# Side-chain choices in a minibinder for a Vibrio radical SAM protein

The target is a radical SAM core domain-containing protein from Vibrio.

Target sequence: MFDVKQSVADYLNIIVTHACNMKCAFCIDEYRNEDVFVSLEHVEKALKFAKKKNVKDILLIGGEPTLHPQIVEIAKLTKSYGFRVILTTNYTKHDVVKALDGIVDCFNISFYSQRELPKQCDFVSDLTIHAIIHRKQLNTREKLDSFIDKYREYAHLKFSTLTVCNDWTEKMQSVPYLDSLPVKKMVLFNEIEGMEYRGCVIKRHDIILNPGADQSYKAHTNGQIVKSWKKDLIALSSVA

Starting binder sequence: MKTRKRRKFPVDEEMLEKLKEEGFSEDYLKEIAEKIKEYKVDGIVVEHMGQNLIFELDENDFLLLDSDVLE

A model of the two together, with the target as the first chain:
């Protein structure tokens, strides 16, 4: 068997804030009101760690990163270290997103039943639209097909089923029509099952081939850098 | 108005050098090819720069890159 050194992350996640201006029932952020905004000092610590790990990509995530008062400075600092930058946003702060255009390499836009999504032709940065499939959204083949027909001209499209994190997500996860779609079967980076349908990838968080396979680093708002979404773990950068 | 089209590219010497510049080692690409066979799936998806790249095998088990192209 070929033993490849697992570069668990070609990327590192920087959680810039836990503040968010939307209340989604599927939100998994358990750290609301803790170190709401990451400091530039902690961002720079994470970037130095990422350099040591030969990471090429930085994901700026959180609650809603555009709420961070220094998000443009964070993005510029990240670029100054030579990284490629992806920023995940709900696209509610249009002026902030526009100020980041051409600085970040890609916006990952979270769909929330919005009527007006951004179009690639209006941006220098690459655009991706990510939509969740659950019992109340894209819950029929016809709705999925209509979404693809409309938005494939706007951006690169990605889909996911729900990750279970509470009673609501457990009840809402099952979307039976997905099992009968005419798809190519895929496996993703963290060994989650996926499907290719009409040129779009659907990540199946409801079908996990290897539980606990996520080995990406997370730089938390308190300056800890760990592989866990929980802050109370031993920082991986302090091996001793 | 530009449209996105899915294109399949053989991972030949030219494409391999481009992928290496993006951070894909030869060993990593070999692992992808072996995982496609091991898992008996149609392809492996790698998230890269916010997009899903799809790696597949052709009929001779050579690696193909299937990606969106804005035209």
């Amino acid at each position: 068997m070929f033993d490849v050194k697992q570069s668990v992350a070609d990327y590192l996640n920087i959680i810039v804030t836990h503040a968010c201006n939307m209340k989604c029932a599927f939100c998994i952020d358990e750290y609301r009101n803790e170190d709401v905004f990451v400091s530039l000092e902690h961002v720079e610590k994470a970037l130095k760690f990422a350099k040591k790990k030969n990471v090429k990509d930085i994901l700026l995530i959180g609650g809603e990163p555009t709420l961070h008062p220094q998000i443009v400075e964070i993005a510029k600092l990240t670029k100054s270290y030579g990284f490629r930058v992806i920023l995940t946003t709900n696209y509610t702060k249009h002026d902030v997103v526009k100020a980041l255009d051409g600085i970040v390499d890609c916006f990952n836009i979270s769909f929330y039943s919005q009527r007006e999504l951004p179009k690639q032709c209006d941006f220098v940065s690459d655009l991706t639209i990510h939509a969740i499939i659950h019992r109340k959204q894209l819950n029929t083949r016809e709705k999925l097909d209509s979404f693809i027909d409309k938005y494939r001209e706007y951006a690169h499209l990605k889909f996911s089923t729900l990750t279970v994190c509470n009673d609501w997500t457990e009840k809402m996860q099952s979307v039976p029509y997905l099992d009968s779609l005419p798809v190519k079967k895929m496996v993703l980076f963290n060994e989650i099952e996926g499907m290719e349908y009409r040129g779009c990838v659907i990540k199946r968080h409801d079908i996990i081939l290897n539980p606990g396979a996520d080995q990406s680093y997370k730089a938390h708002t308190n300056g800890q850098i760990v592989k866990s979404w929980k802050k109370d773990l031993i920082a991986l950068s302090s091996v001793a | 108005m530009k449209t996105r089209k899915r294109r399949k590219f053989p991972v030949d010497e030219e494409m391999l050098e481009k992928l290496k510049e993006e951070g894909f080692s030869e060993d990593y690409l070999k692992e992808i090819a072996e995982k496609i066979k091991e898992y008996k799936v149609d392809g492996i998806v790698v998230e890269h720069m916010g997009q899903n790249l799809i790696f597949e095998l052709d009929e001779n088990d050579f690696l193909l890159l299937d990606s969106d192209v804005l035209e």

The structures and binding effects described here, however plausible, are predictions rather than measurements.

## Candidate 1

Would serine in place of the binder's Glu21 make it bind any differently from the parent sequence, meaning the best design so far?

No, predicted binding is essentially the same, and the starting design remains the parent. Neither side chain makes steady contact with the target from this spot in the first helix.

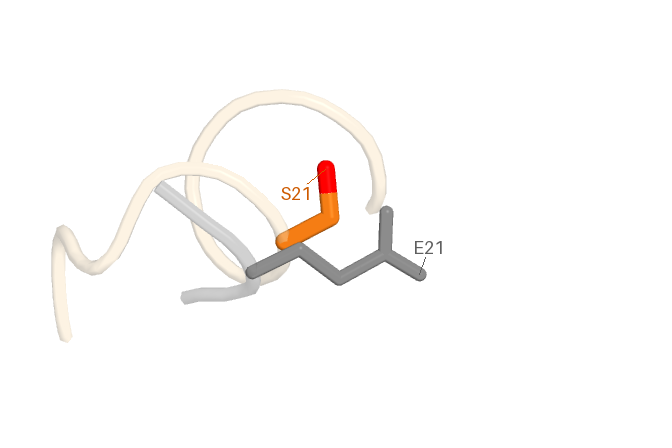
Serine (new, orange) in place of binder Glu21 (old, gray), with no target residue (blue in other close-ups) near enough to draw. These views use one predicted model apiece and draw its polar contacts as dashes; the text follows the consensus of the predictions, so the two can differ.

## Candidate 2

Imagine a binder differing from the parent sequence only by leucine in place of Val45 and serine in place of Met49. How would its affinity compare?

Predicted affinity is far lower, so the parent stays. Binder Val45, in the second strand, packs against target Met186, Leu188 and Val201 and forms backbone hydrogen bonds with Val187 and Phe189. The binder's loop residue Met49 rests on target Arg84 and Asp105. The candidate cannot be placed reliably on the target. Leucine may fit the strand pairing poorly, but either substitution could be responsible.

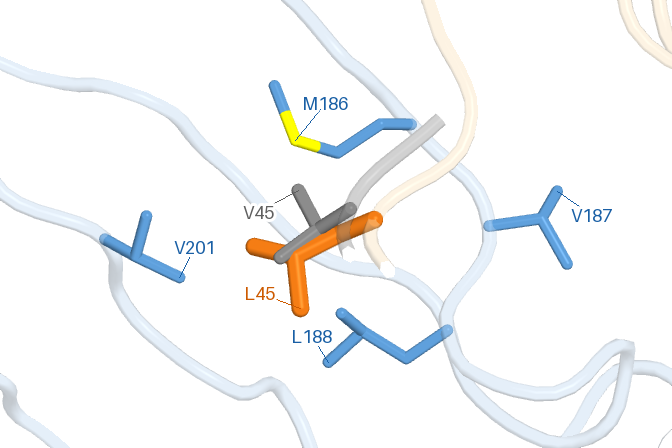
Leucine in place of binder Val45, with target Met186, Val187, Leu188 and Val201.

## Candidate 3

In which direction does tyrosine in place of the binder's Arg4 shift affinity?

Upward: affinity is predicted to rise, and this candidate becomes the parent. In the first strand, arginine hydrogen-bonds to target Gln120 and lies against Ala155 and His156. Tyrosine keeps the bond and the Ala155 contact while trading His156 for packing against Gln120. Its rigid ring may suit this surface better than a flexible, charged chain.

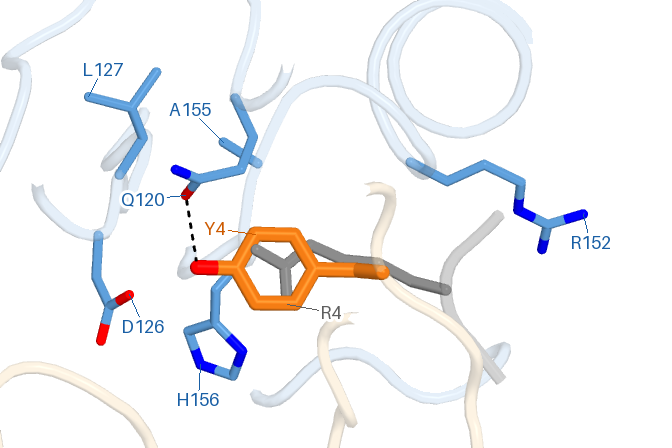
Tyrosine in place of binder Arg4, with target Gln120, Ala155 and His156.

## Candidate 4

What happens to binding with asparagine in place of the binder's Arg6 and lysine in place of its Gly43?

Modelled binding gets much weaker, and neither substitution is kept. Asparagine loses the first strand's contact with target Gly199. In the second strand, lysine gains a salt bridge to target Glu196 but lacks glycine's backbone hydrogen bonds to Lys185 and Val187. The bridge from binder Glu56 to target Lys184 also disappears. The new charge pair probably cannot repay these losses.

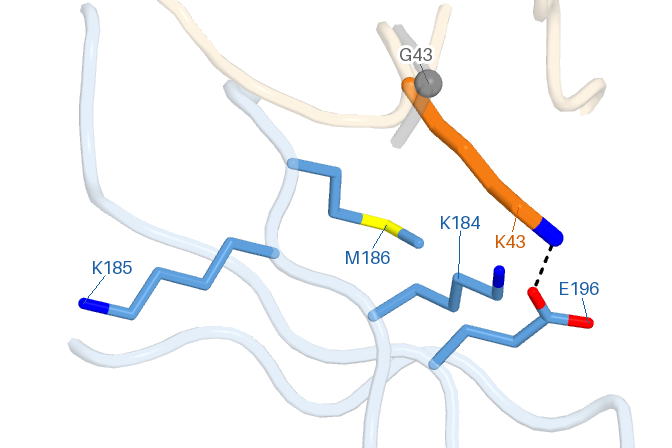
Lysine in place of binder Gly43, with target Lys184, Lys185, Met186 and Glu196.

## Candidate 5

Would asparagine in place of the binder's Glu22, plus phenylalanine in place of its Tyr28, change binding?

Yes, predicted binding is stronger, and both carry forward. In the first helix, glutamate only grazes target Val8 and Arg84, whereas asparagine hydrogen-bonds to Arg84. In the second helix, the ring loses its hydroxyl and shifts from target Val4 to Gln6 and Phe189. Binder Tyr4 also gains a backbone bond with target Glu153. Neither substitution can be credited alone.

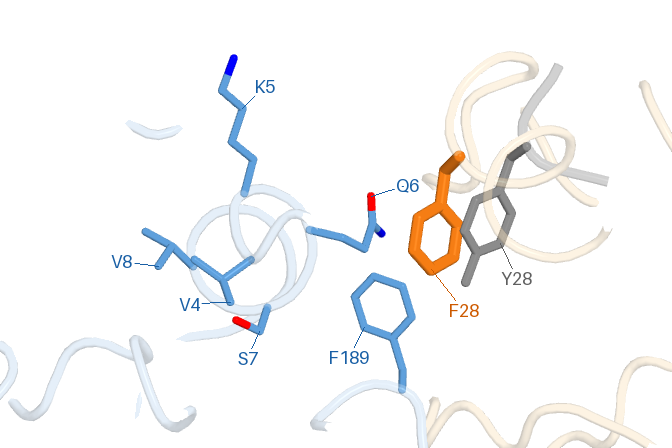
Phenylalanine in place of binder Tyr28, with target Val4, Gln6 and Phe189.

## Candidate 6

Suppose the binder has alanine in place of Val45 and leucine in place of Asn52. How would its affinity compare with the parent's?

Computed affinity is far lower, so both are discarded. Binder Asn52, in the third strand, touches target Val201 and bonds through its backbone to His156. No dependable bound structure emerges for comparison. Alanine plausibly leaves target Met186, Leu188 and Val201 poorly covered, though the leucine may contribute too.

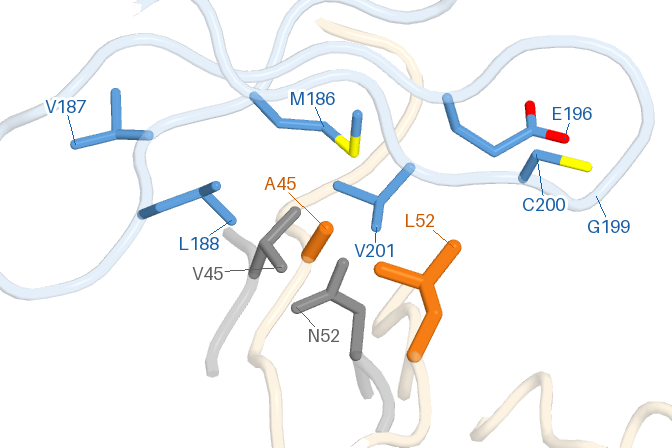
Alanine and leucine in place of binder Val45 and Asn52, with target Met186, Leu188 and Val201.

## Candidate 7

Which way does affinity move with serine in place of the binder's Phe28 and arginine in place of its Glu31?

Neither way: predicted affinity is about level, and the parent stands. Serine gives up packing against target Gln6 and Phe189 and merely brushes Val4. Further along the helix, arginine settles against target Phe2, which glutamate hardly reaches, and binder Gly50 gains a backbone bond to target Lys158. Gains and losses may cancel.

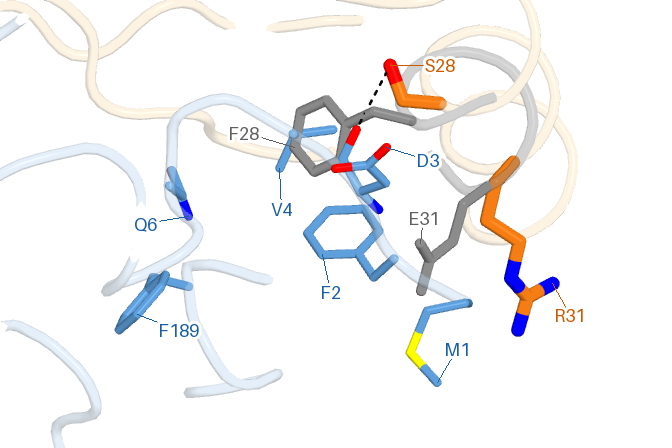
Serine and arginine in place of binder Phe28 and Glu31, with target Phe2, Val4, Gln6 and Phe189.

## Candidate 8

What happens if the binder takes aspartate in place of Asn52 and lysine in place of Glu56?

Predicted binding gets weaker, and the parent is retained. Aspartate keeps asparagine's contacts and adds a salt bridge to target Lys158. Lysine, on the same strand, pairs with target Glu196 but turns the bridge to Lys184 into a meeting of positive charges. That repulsion, along with lost first-strand contacts to target Glu153, may outweigh the new pairs.

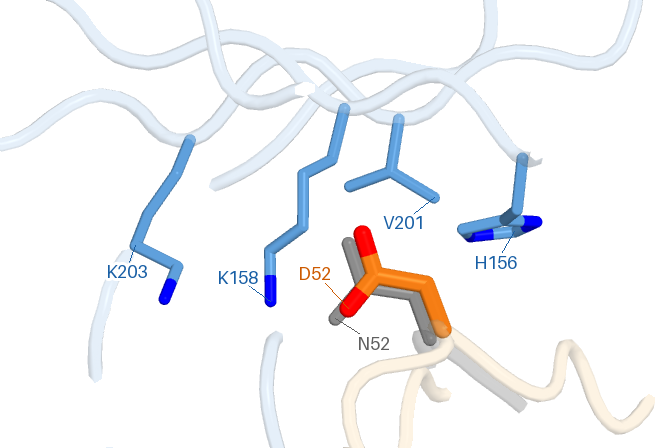
Aspartate in place of binder Asn52, with target His156, Lys158, Val201 and Lys203.

## Candidate 9

Would the binder hold the target differently with lysine in place of its Glu31 and glutamine in place of its Glu47?

Yes, it is predicted to bind more weakly, so neither is adopted. Lysine rests against target Phe2. In the second strand, neutral glutamine forfeits glutamate's salt bridges to target Lys158 and Lys203. The missing charge is a plausible cause, although binder Asn22 also loses its bond to target Arg84.

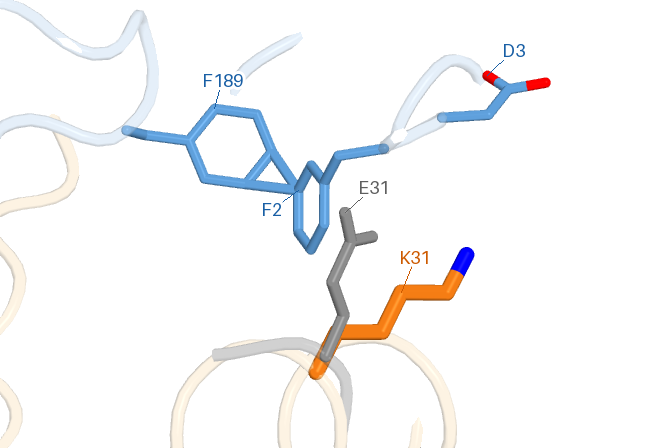
Lysine in place of binder Glu31, with target Phe2, Asp3 and Phe189.

## Candidate 10

Picture the parent sequence with phenylalanine in place of His48 and tryptophan in place of Asn52. How would its affinity compare?

Predicted affinity is higher, making this the new parent. In the second strand, phenylalanine lies against target Arg84, which histidine only skims. Tryptophan preserves the backbone bond to target His156 and extends the packing from Val201 to His130, Lys158, Leu188 and Lys203. Aromatic faces suit the long stems and positive tips of lysine and arginine, so either substitution, or both, may help.

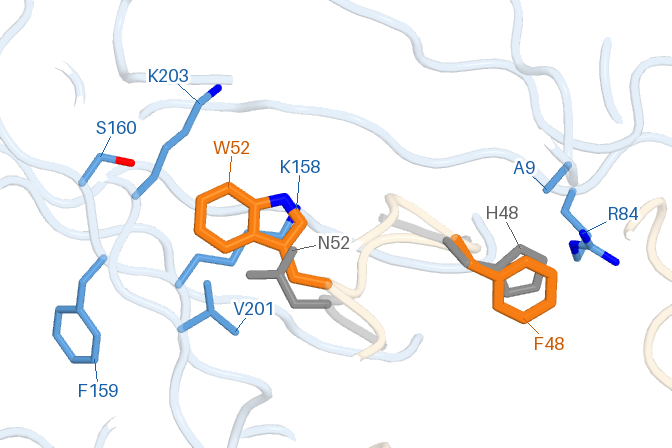
Tryptophan and phenylalanine in place of binder Asn52 and His48, with target Arg84, Lys158, Val201 and Lys203.

## Candidate 11

In which direction does affinity shift with aspartate in place of the binder's Tyr39 and isoleucine in place of its Gln51?

Sharply downward, by prediction, so the parent stays. Tyrosine in the second helix covers target Val187, which short, charged aspartate scarcely reaches. Isoleucine keeps glutamine's third-strand contact with target His156. Binder Val45 also loses its backbone bond to target Phe189. Uncovering the hydrophobic target strand seems the likelier cause.

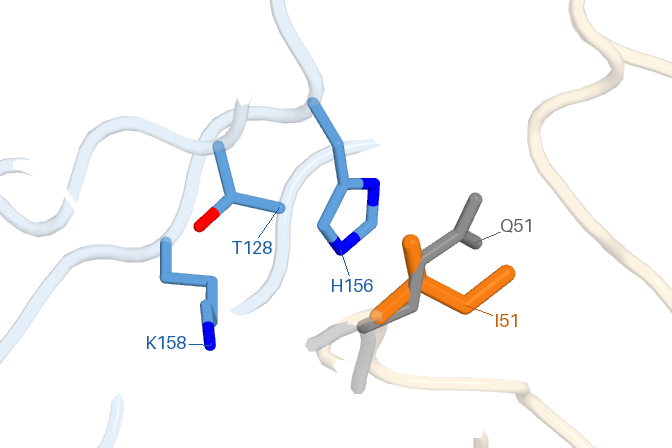
Isoleucine in place of binder Gln51, with target Thr128, His156 and Lys158.

## Candidate 12

What becomes of binding with asparagine in place of the binder's Tyr4?

Computed binding gets much weaker, and tyrosine stays. In the parent it packs against target Gln120, Glu153, Tyr154 and Ala155, and hydrogen-bonds to the backbones of Leu127 and Glu153. Asparagine retains only the Ala155 contact, suggesting that it is too small to span this patch.

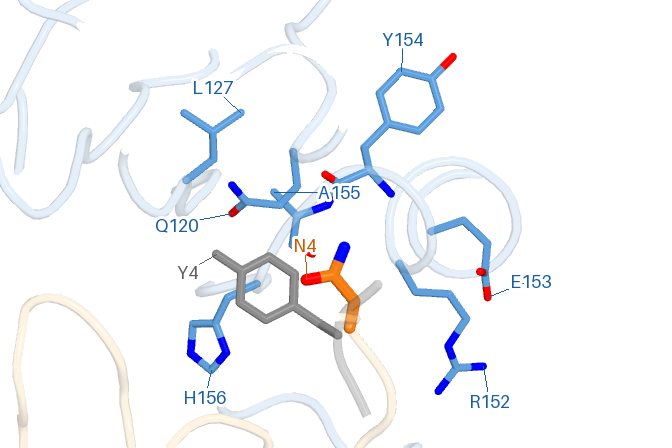
Asparagine in place of binder Tyr4, with target Gln120, Leu127, Glu153, Tyr154 and Ala155.

## Candidate 13

Would glutamate in place of the binder's Asn22, with aspartate in place of its Phe48, alter binding?

Yes, predicted binding is far weaker, and both are dropped. Both parent residues engage target Arg84, one by hydrogen bonding and one by packing. Acids might seem natural partners for arginine, yet no trustworthy bound arrangement results, so contacts cannot explain the fall. The starting binder accommodates Glu22, which casts suspicion on aspartate or the two acids together.

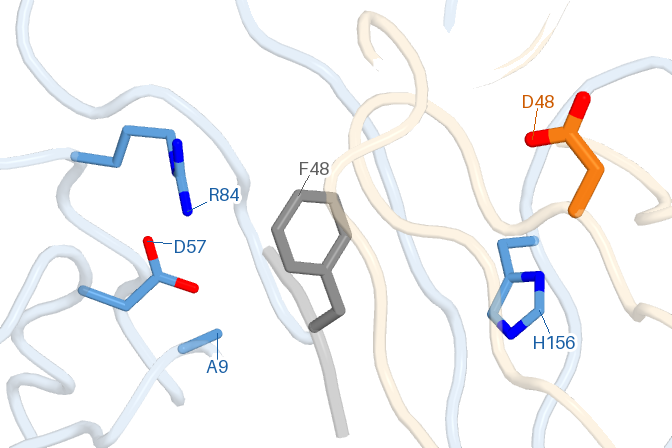
Aspartate in place of binder Phe48, overlaid on the parent's pose, with target Ala9, Asp57, Arg84 and His156.

## Candidate 14

Imagine the binder with tyrosine in place of Phe24 and proline in place of Asp42. How would it compare with the parent?

Expected affinity is far lower, leaving the parent unchanged. Both positions lie in loops, and neither ring makes much contact with the target. Aspartate hydrogen-bonds to the backbone of target Lys185. Proline, lacking an amide hydrogen and a polar side chain, only packs there, and binder Gly43 loses its bond to that residue too. The strand pairing probably frays.

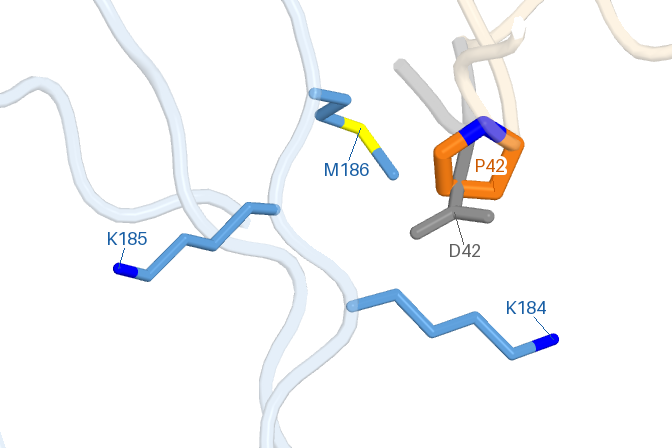
Proline in place of binder Asp42, with target Lys184, Lys185 and Met186.

## Candidate 15

Which way does valine in place of the binder's Phe28 move affinity?

Downward: predicted affinity drops greatly, so phenylalanine remains. In the current parent, the ring touches target Val4, Ser7, Val8 and Phe189, whereas valine reaches only Val8. Lost packing cannot be the whole explanation, since serine is tolerated alongside binder Arg31 in candidate 7. Valine's branched shape may sit poorly in this helix, or the different parent may matter.

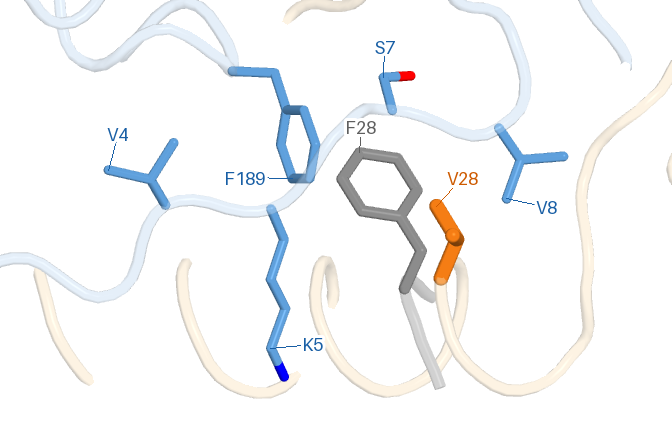
Valine in place of binder Phe28, with target Val4, Ser7, Val8 and Phe189.

## Candidate 16

What happens with tyrosine in place of the binder's Phe28 and arginine in place of its Glu31?

Very little: modelled binding is roughly unchanged, and the parent is kept. Tyrosine still meets target Ser7 and Phe189, though not Val4 or Val8. Arginine loses glutamate's contact with target Val4 and finds no steady partner. The retained ring may preserve enough packing.

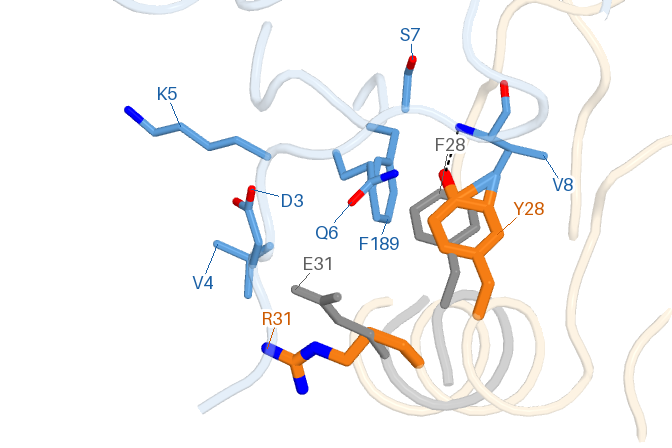
Tyrosine and arginine in place of binder Phe28 and Glu31, with target Val4, Ser7, Val8 and Phe189.

## What the target wants from a binder

Candidate 10 is the best overall, with far stronger predicted binding than the start. It carries the new residues Tyr4, Asn22, Phe28, Phe48 and Trp52.

Final binder sequence: MKTYKRRKFPVDEEMLEKLKENGFSEDFLKEIAEKIKEYKVDGIVVEFMGQWLIFELDENDFLLLDSDVLE

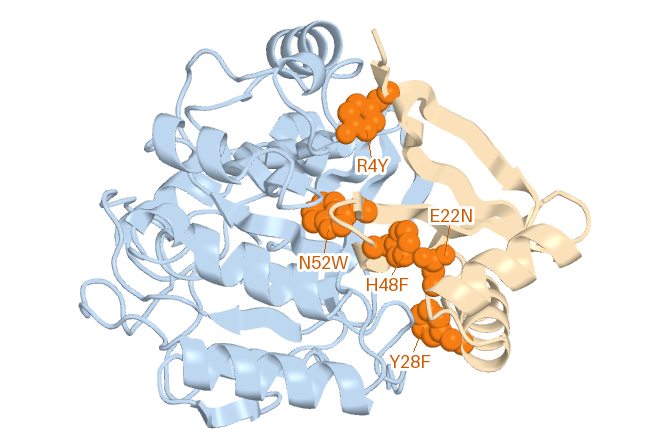
The final complex, with the target pale blue, the binder pale orange and side chains that differ from the start as orange spheres.

The predictions favor intact backbone pairing of binder Asp42, Gly43 and Val45 with target Lys185, Val187 and Phe189, with binder Tyr39 covering that strand. They also favor aromatic rings, most clearly binder Tyr4 against target Gln120 and Glu153 to Ala155. Paired substitutions support binder Trp52 across target Lys158 and Val201, binder Phe48 and Asn22 at target Arg84, and the binder's acidic Glu47 and Glu56 facing target lysines.

Binder positions 21 and 31 appear tolerant, while position 28 accepts phenylalanine or, alongside Arg31, tyrosine or serine. The predictions disfavor asparagine at binder position 4 and valine at 28. With less certainty, since these come paired with other substitutions, they disfavor proline at 42, lysine at 43 or 56, resizing Val45, neutralizing Glu47, and aspartate at 39 or 48.